# Editing a minibinder against a Flavobacteriaceae Hpt domain

The target was an Hpt domain-containing protein from Flavobacteriaceae, possibly represented here by just one domain.

Target sequence: MDEVPNLDYICKLSAGNVTIKNKLINILKEEFPQDVINYHRKINNNELIEASQNVHKIKHKIMILGLVEDYNLSIKHELSLKENNIFFKEDFEIILKKISDYIIKIQE

The starting design was a helical minibinder of 63 residues.

Starting sequence: MLDADMMIRLLRSAETPEERRLISRFLRRNLRKEYRYLAKNGSPEEFAEFRRVYRKVEREMNQ

The predicted pose of the binder on its target:
Amino acid sequence: MDEVPNLDYICKLSAGNVTIKNKLINILKEEFPQDVINYHRKINNNELIEASQNVHKIKHKIMILGLVEDYNLSIKHELSLKENNIFFKEDFEIILKKISDYIIKIQE
Amino acid sequence: MLDADMMIRLLRSAETPEERRLISRFLRRNLRKEYRYLAKNGSPEEFAEFRRVYRKVEREMNQ
Repeated sequence: MDEVPNLDYICKLSAGNVTIKNKLINILKEEFPQDVINYHRKINNNELIEASQNVHKIKHKIMILGLVEDYNLSIKHELSLKENNIFFKEDFEIILKKISDYIIKIQE
Repeated sequence: MLDADMMIRLLRSAETPEERRLISRFLRRNLRKEYRYLAKNGSPEEFAEFRRVYRKVEREMNQ
């Protein structure tokens, strides 16, 4: 059932340029944990409109990791947060965990 | 697509002028592809966001 994160899209974007590919992967690895921390801070402070802005940024990373269904769910979560609704919060946490676990493995 | 912060960080990660030129060509190619996709498939909101990202990244490329 679950989509698996992968680097196929980043590889296609970089068009065989290893330097660009590696820089993109490193930037993703540096930014994503900070994005998650910022998102959780806004959620924990009940700043749902600001949290939606964090989801907007995170969904781009979800897409470049090839997670199409998760990207669509993140759009729903973003829209719900703009209406002060956390209906998709638990579903979104599953996505964040999956990516966090994947990012650690890339350095194996 | 890559978000604006990732594109700017990629550009700023260049260690030589040659690397910066390579990354700039990469970013321009990808922005051109996104423009063409949005021209056929994009909503007004998506296009407006794209224009903001494009201007921000272009400003960075021109220093």

The target site was mostly helical, with nonpolar L13, I20, L24, I27, L28 and I64 alongside Y9, K23, E31, H56, K57, H60 and K61. Every structure and binding outcome here was predicted, with no experimental measurements behind it. Each mutant was compared with its parent, the best design up to that point. Edits always name binder residues.

## 1. M1I/D3Y

In the binder's opening loop, M1 grazed target Y9, H60 and I64. D3 lay against target H60 and formed a salt bridge with K61, close to the like-charged E31.

Computed binding went down. I1 remained peripheral, and Y3 packed against target H56, K57 and H60 but had no charge to offer K61. Binder D5 also lost its salt bridge to target K57. Weaker charge pairing was a plausible cause, though the edits were not separated.

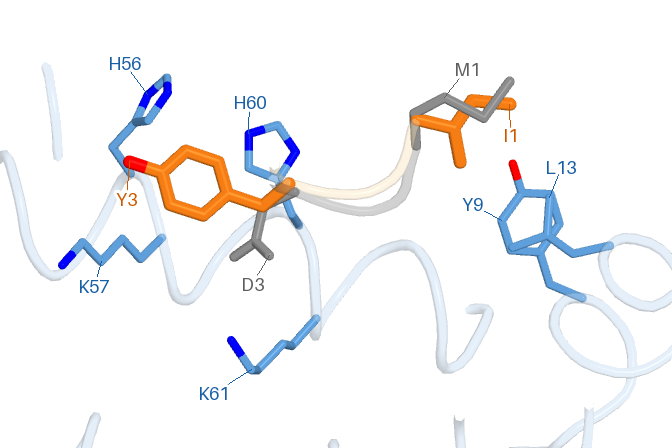
M1I/D3Y near target Y9, K57, H60 and K61, with old side chains in gray, new ones in orange and target residues in blue. Throughout, dashed lines are the polar contacts of just the one model drawn; the text counts only contacts that most of the models share.

## 2. L22M

L22, in the binder's second helix, rested against target I20.

Computed binding went up, making this mutant the parent. M22 reached target T19 as well as I20, probably because methionine is longer and more flexible than leucine.

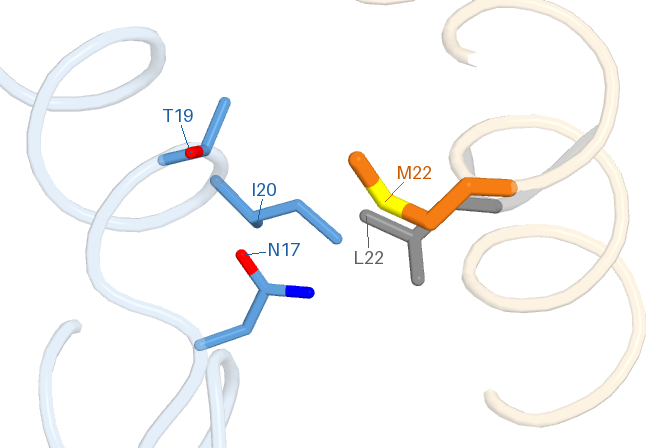
L22M beside target N17, T19 and I20.

## 3. R9N

R9, in the first helix, packed against target I27 and E31 and formed salt bridges with E30 and E31.

Computed binding rose, and R9N joined L22M in the parent. N9 kept the contact with target I27 and hydrogen-bonded to E31. Exposed salt bridges compete with water, and a short polar side chain may have been easier to hold in place than arginine.

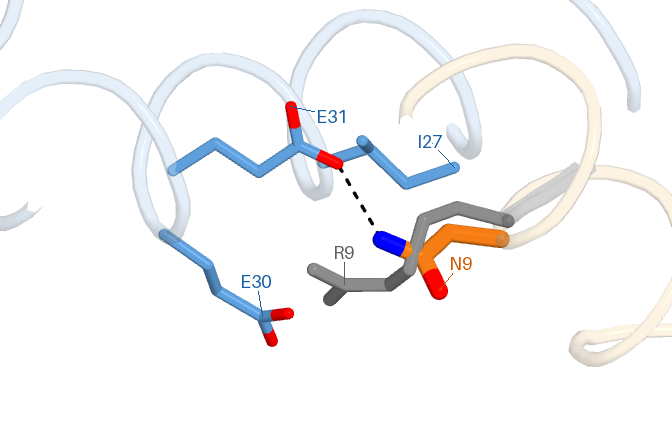
R9N with target I27, E30 and E31.

## 4. L10A/E15R

L10, in the first helix, nestled against target K23, L24 and I27. E15, in the following loop, had no lasting contact with the target.

Computed binding fell sharply. A10 only brushed target I27, and R15 found no steady partner. The lost leucine packing was the likelier cause, although both edits could have contributed.

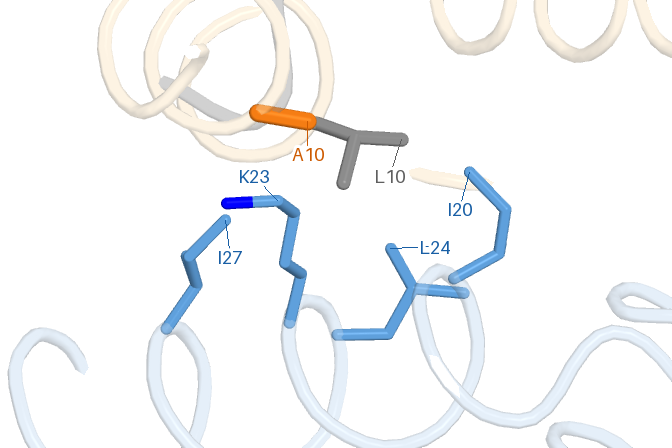
L10A among target I20, K23, L24 and I27.

## 5. S13Q

S13, in the first helix, hydrogen-bonded to target K23, including through a backbone interaction.

The mutant's computed binding went down. Q13 kept the backbone bond, packed against target I27 and hydrogen-bonded to E30. It lost serine's other bond to K23, but the contacts gave no clear explanation.

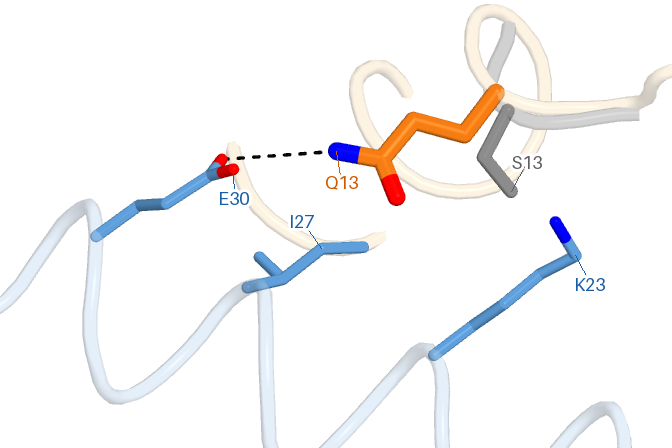
S13Q near target K23, I27 and E30.

## 6. E19P/E49I

E19, in the second helix, formed a salt bridge with target K23. E49, in the third, lay against target H56 and hydrogen-bonded to H56 and H60.

Computed binding dropped steeply. P19 made no steady contact, and I49 scarcely reached target H56. Both polar attachments were gone, and proline may also have disturbed its helix, so neither edit could be singled out.

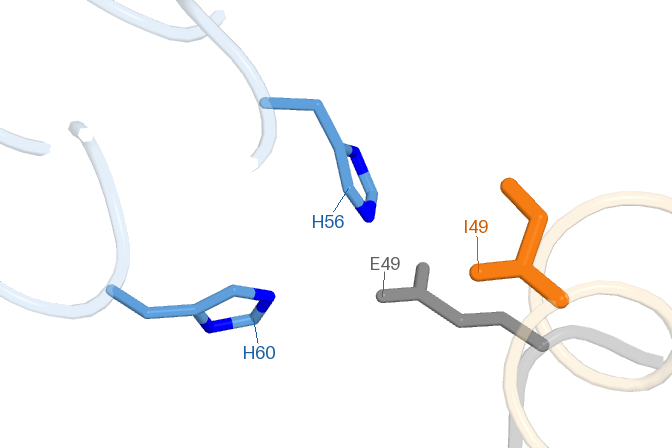
E49I beside target H56 and H60.

## 7. L10Q

This edit replaced only L10, the leucine lying against target K23, L24 and I27.

Computed binding went far down, and the mutant could not be placed reliably on the target. Glutamine is roughly leucine's size, but its amide is costly to bury without partners. Together with mutant 4, this suggested a need for both bulk and nonpolar character.

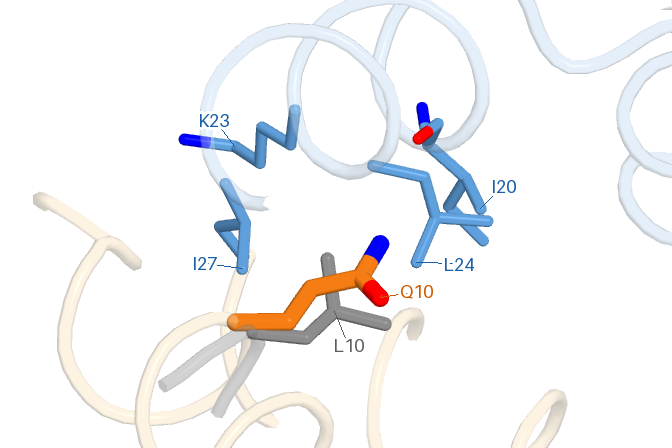
L10Q laid onto the parent's pose, with target I20, K23, L24 and I27.

## 8. D3Q

D3 touched target K57 and H60 and paired with K61, while sitting near the acidic E31.

Computed binding declined. Q3 still touched target K57 and H60 but lost the salt bridge, and binder E49 lost its hold on target H56. Attraction to K61 apparently outweighed any repulsion from E31, consistent with mutant 1.

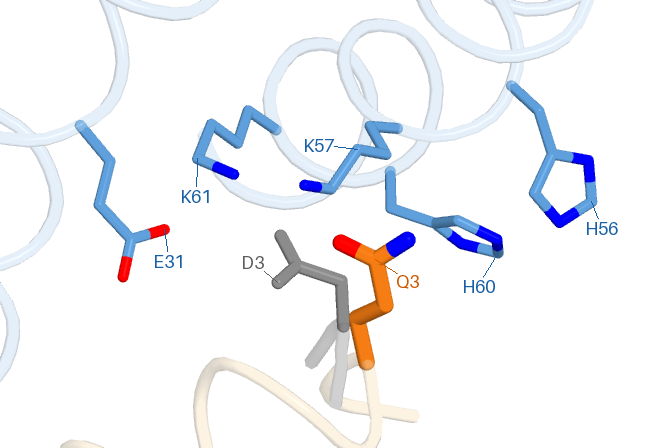
D3Q among target E31, H56, K57, H60 and K61.

## 9. D5S/F26A

D5, in the first helix, packed against target K57 and formed a salt bridge with it. F26, in the second, lay on target L13 and I20.

Computed binding went up, and both edits passed into the parent. S5 hydrogen-bonded to target E31 and K57, while A26 only skimmed L13 and I20. Binder L2 and N30 gained contacts with target Y9, and binder I23 took up a contact with target I20 as M22 lost its own.

Serine can both donate and accept hydrogen bonds, which may have suited its acidic and basic neighbors. Removing the ring may also have let the helices resettle. Neither edit was tested alone.

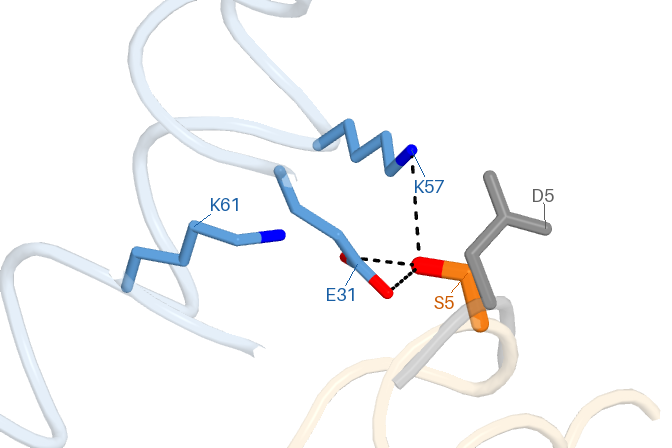
D5S with target E31, K57 and K61.

## 10. D3P/M6I

D3 paired with target K61 and touched K57 and H60. M6, in the first helix, reached target I27, L28, K61 and I64.

Computed binding plunged. P3 retained only target H60, I6 retained only I27 and K61, and binder S5 lost its hydrogen bonds. The missing charge and isoleucine's shorter reach could both have mattered.

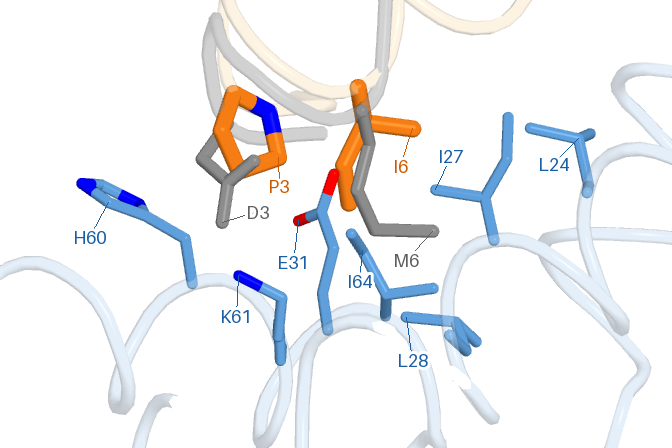
D3P/M6I near target I27, L28, H60, K61 and I64.

## 11. S13N

In this parent, S13 packed against target K23 and shared a backbone hydrogen bond with it.

Computed binding went down. N13 kept the bond but lost the packing, and a new salt bridge from binder E15 to target K23 did not compensate. As with glutamine, the larger amide may have fitted less well than serine.

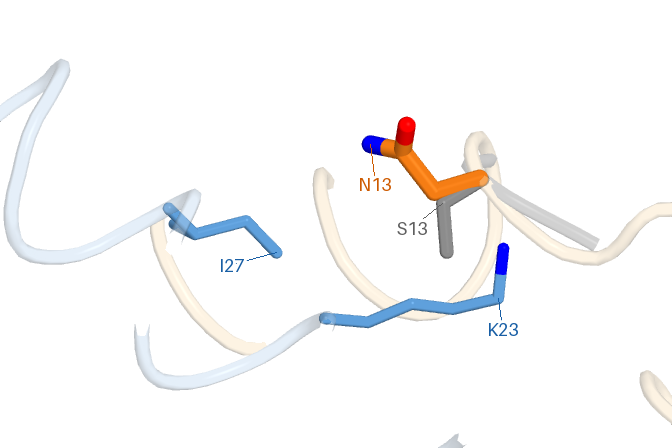
S13N beside target K23 and I27.

## 12. A14F/E34D

A14, in the loop after the first helix, lightly touched target K23. E34, in the second helix, hydrogen-bonded to target Y9.

Computed binding fell a long way. F14 packed against target I20 and K23, but binder E19 lost its salt bridge to K23, and D34 had no steady contact. The ring may have crowded the lysine, or aspartate may have been too short to reach Y9.

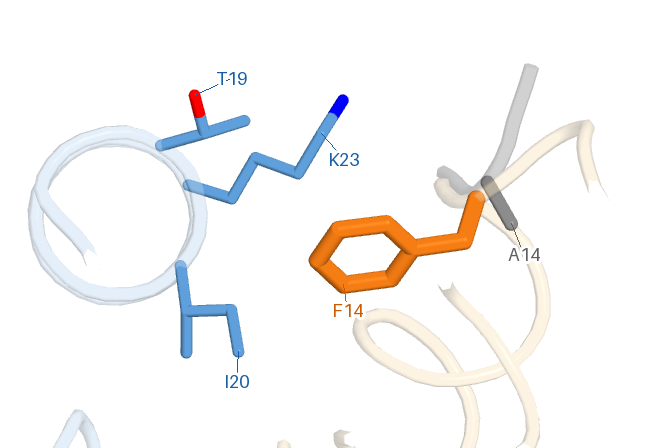
A14F against target T19, I20 and K23.

## 13. E49V

Here E49, which hydrogen-bonded to target H56 and H60, was replaced alone.

Computed binding went down sharply. V49 made no lasting contact, and the bonds from binder D3 to target K61 and binder S5 to target E31 also disappeared. Valine cannot hydrogen-bond through its side chain, so the glutamate probably helped to seat this whole region. Mutant 6 fitted that reading.

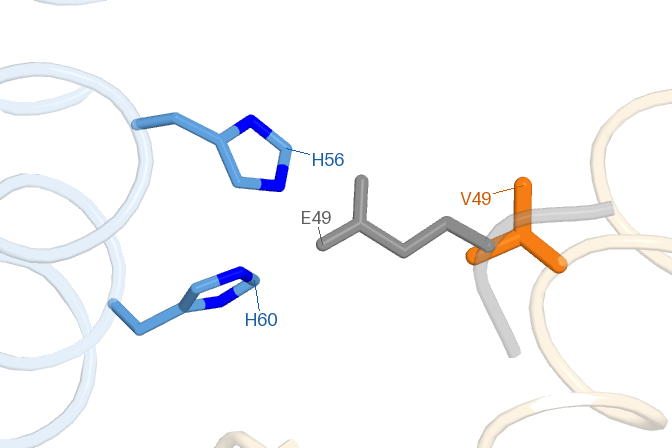
E49V near target H56 and H60.

## 14. M1K/L2F

M1 brushed target Y9, H60 and I64, while its loop neighbor L2 packed against Y9, L13 and I64.

A large drop in computed binding followed. K1 touched target M63, but F2 only grazed Y9 and H60. The rigid ring may not have fitted leucine's place, although the new lysine could also have shifted the loop.

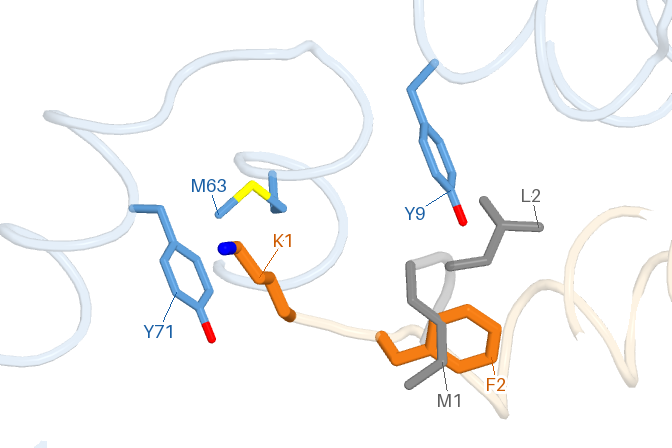
M1K/L2F with target Y9, M63 and Y71, showing the parent laid onto the mutant's pose.

## 15. M6L/E15I

M6 lay against target I27, L28, K61 and I64, whereas E15 just reached target K23.

Computed binding decreased steeply. L6 made only glancing contacts with target L24, I27, E31 and I64, and I15 had no steady partner. As in mutant 10, a branched side chain seemed unable to match methionine's reach, though both comparisons included a second edit.

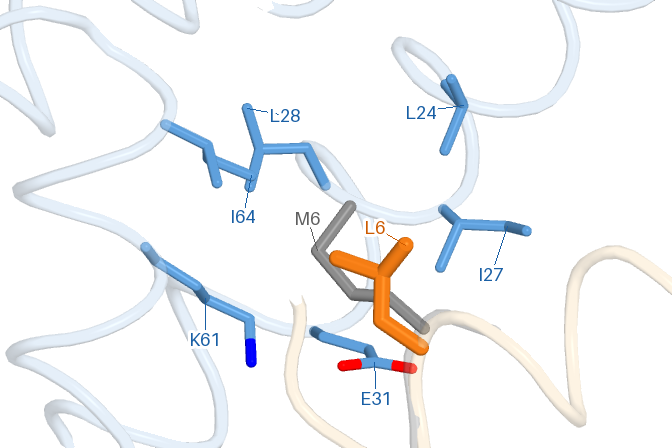
M6L among target L24, I27, L28, E31, K61 and I64.

## 16. S13T/N30Q

S13 was in contact with target K23. N30, in the second helix, hydrogen-bonded to target Y9 and rested on L13.

Computed binding went down. T13 added a hydrogen bond to target K23 and Q30 added packing against Y9, but binder D3 and S5 lost their contacts with target K57. Small local gains may have come at the expense of fit elsewhere.

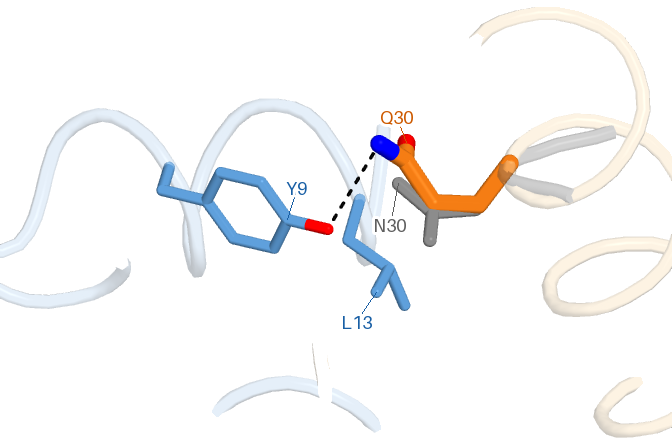
N30Q beside target Y9 and L13.

## 17. R29I/N30Q

R29, in the second helix, skimmed target A15, while N30 engaged target Y9 and L13.

Computed binding declined. I29 had no steady contact. Q30 again packed against target Y9 and kept the hydrogen bond, but binder E34 lost its own bond to that tyrosine. Glutamine may have been too long here, though it was never tested alone.

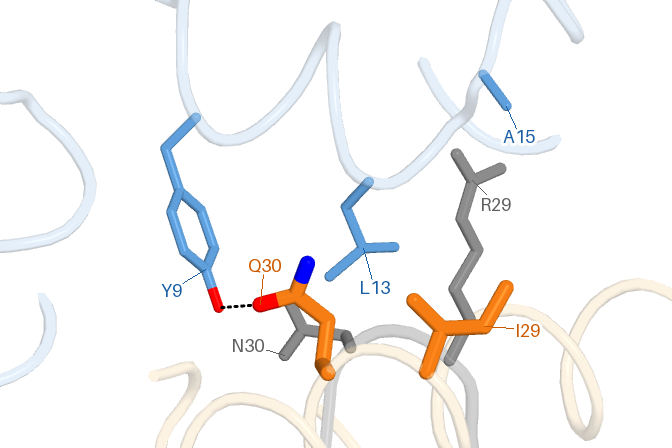
R29I/N30Q near target Y9, L13 and A15.

## 18. L2K

L2 sat against target Y9, L13 and I64.

Computed binding fell. K2 lay against target H60 instead, while binder M1 picked up contacts with target Y9 and I64. The charged side chain probably avoided the nonpolar patch. Like phenylalanine in mutant 14, it did not reproduce leucine's packing.

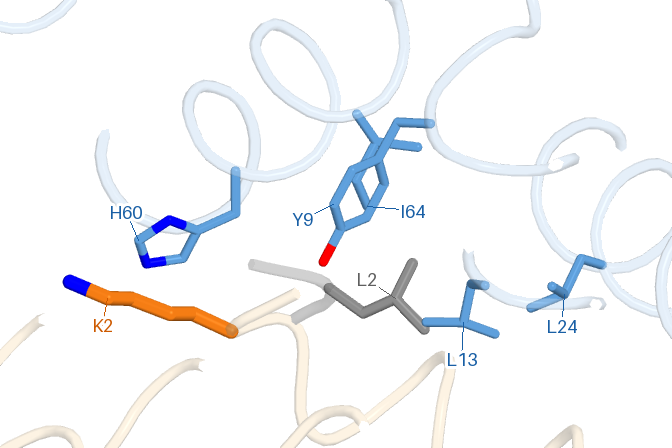
L2K with target Y9, L13, L24, H60 and I64.

## 19. E19M

E19 formed a salt bridge with target K23.

Computed binding held about level, and the parent was retained. M19 packed against target T19 and K23, which may have offset the lost charge pair. This suggested that the drop in mutant 6 arose from E49I or the proline rather than from losing this salt bridge.

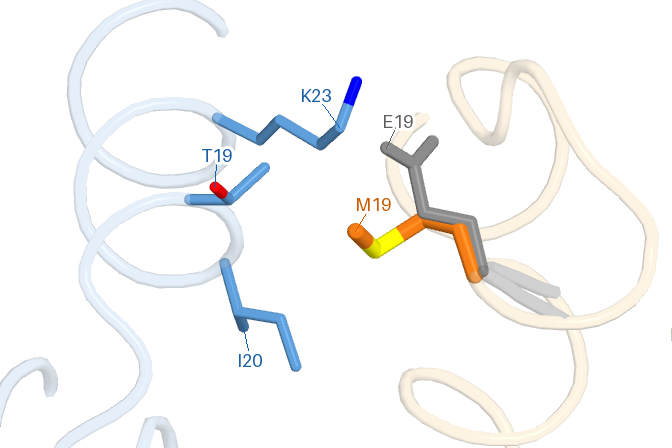
E19M beside target T19, I20 and K23.

## The resulting design

The best design was mutant 9, carrying D5S/R9N/L22M/F26A. Its computed binding was far above that of the start, and its interface was predicted with confidence.

Final sequence: MLDASMMINLLRSAETPEERRMISRALRRNLRKEYRYLAKNGSPEEFAEFRRVYRKVEREMNQ

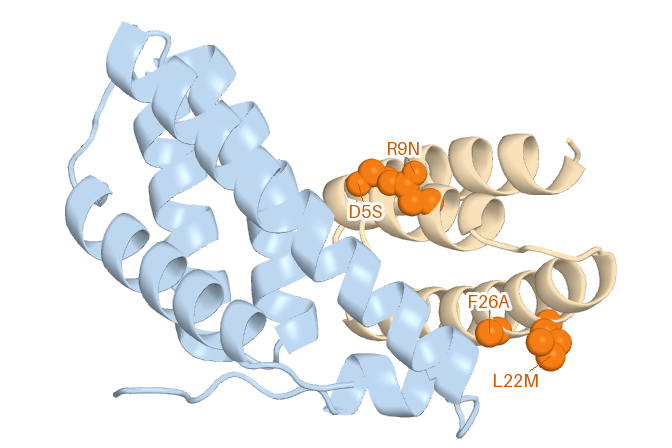
The whole final complex, with the target in pale blue, the binder in pale orange and side chains that differ from the start as orange spheres.

## What the predictions favored

The predictions favored a nonpolar center made of binder L2 against target Y9, L13 and I64, binder M6 against target I27, L28 and I64, and binder L10 against target K23, L24 and I27. Around it, they favored acids at binder position 3, facing target K61, and position 49, facing target H56 and H60.

Short polar side chains suited the margins, with binder N9 at target E31 and binder S13 at target K23. Binder S5 was favored together with A26, and M22 was preferred to leucine. Binder N30 and E34 held target Y9, although neither was edited alone. Position 19 accepted either glutamate or methionine.

The predictions argued against polar or charged side chains at binder positions 2 and 10, removing the acid at 3 or 49, and enlarging S13. Less directly, they disfavored shrinking L10, branched replacements for M6, and aromatic rings at 2 or 14. Extra local contacts often came with lower computed binding, so the fit of the whole interface was the better guide.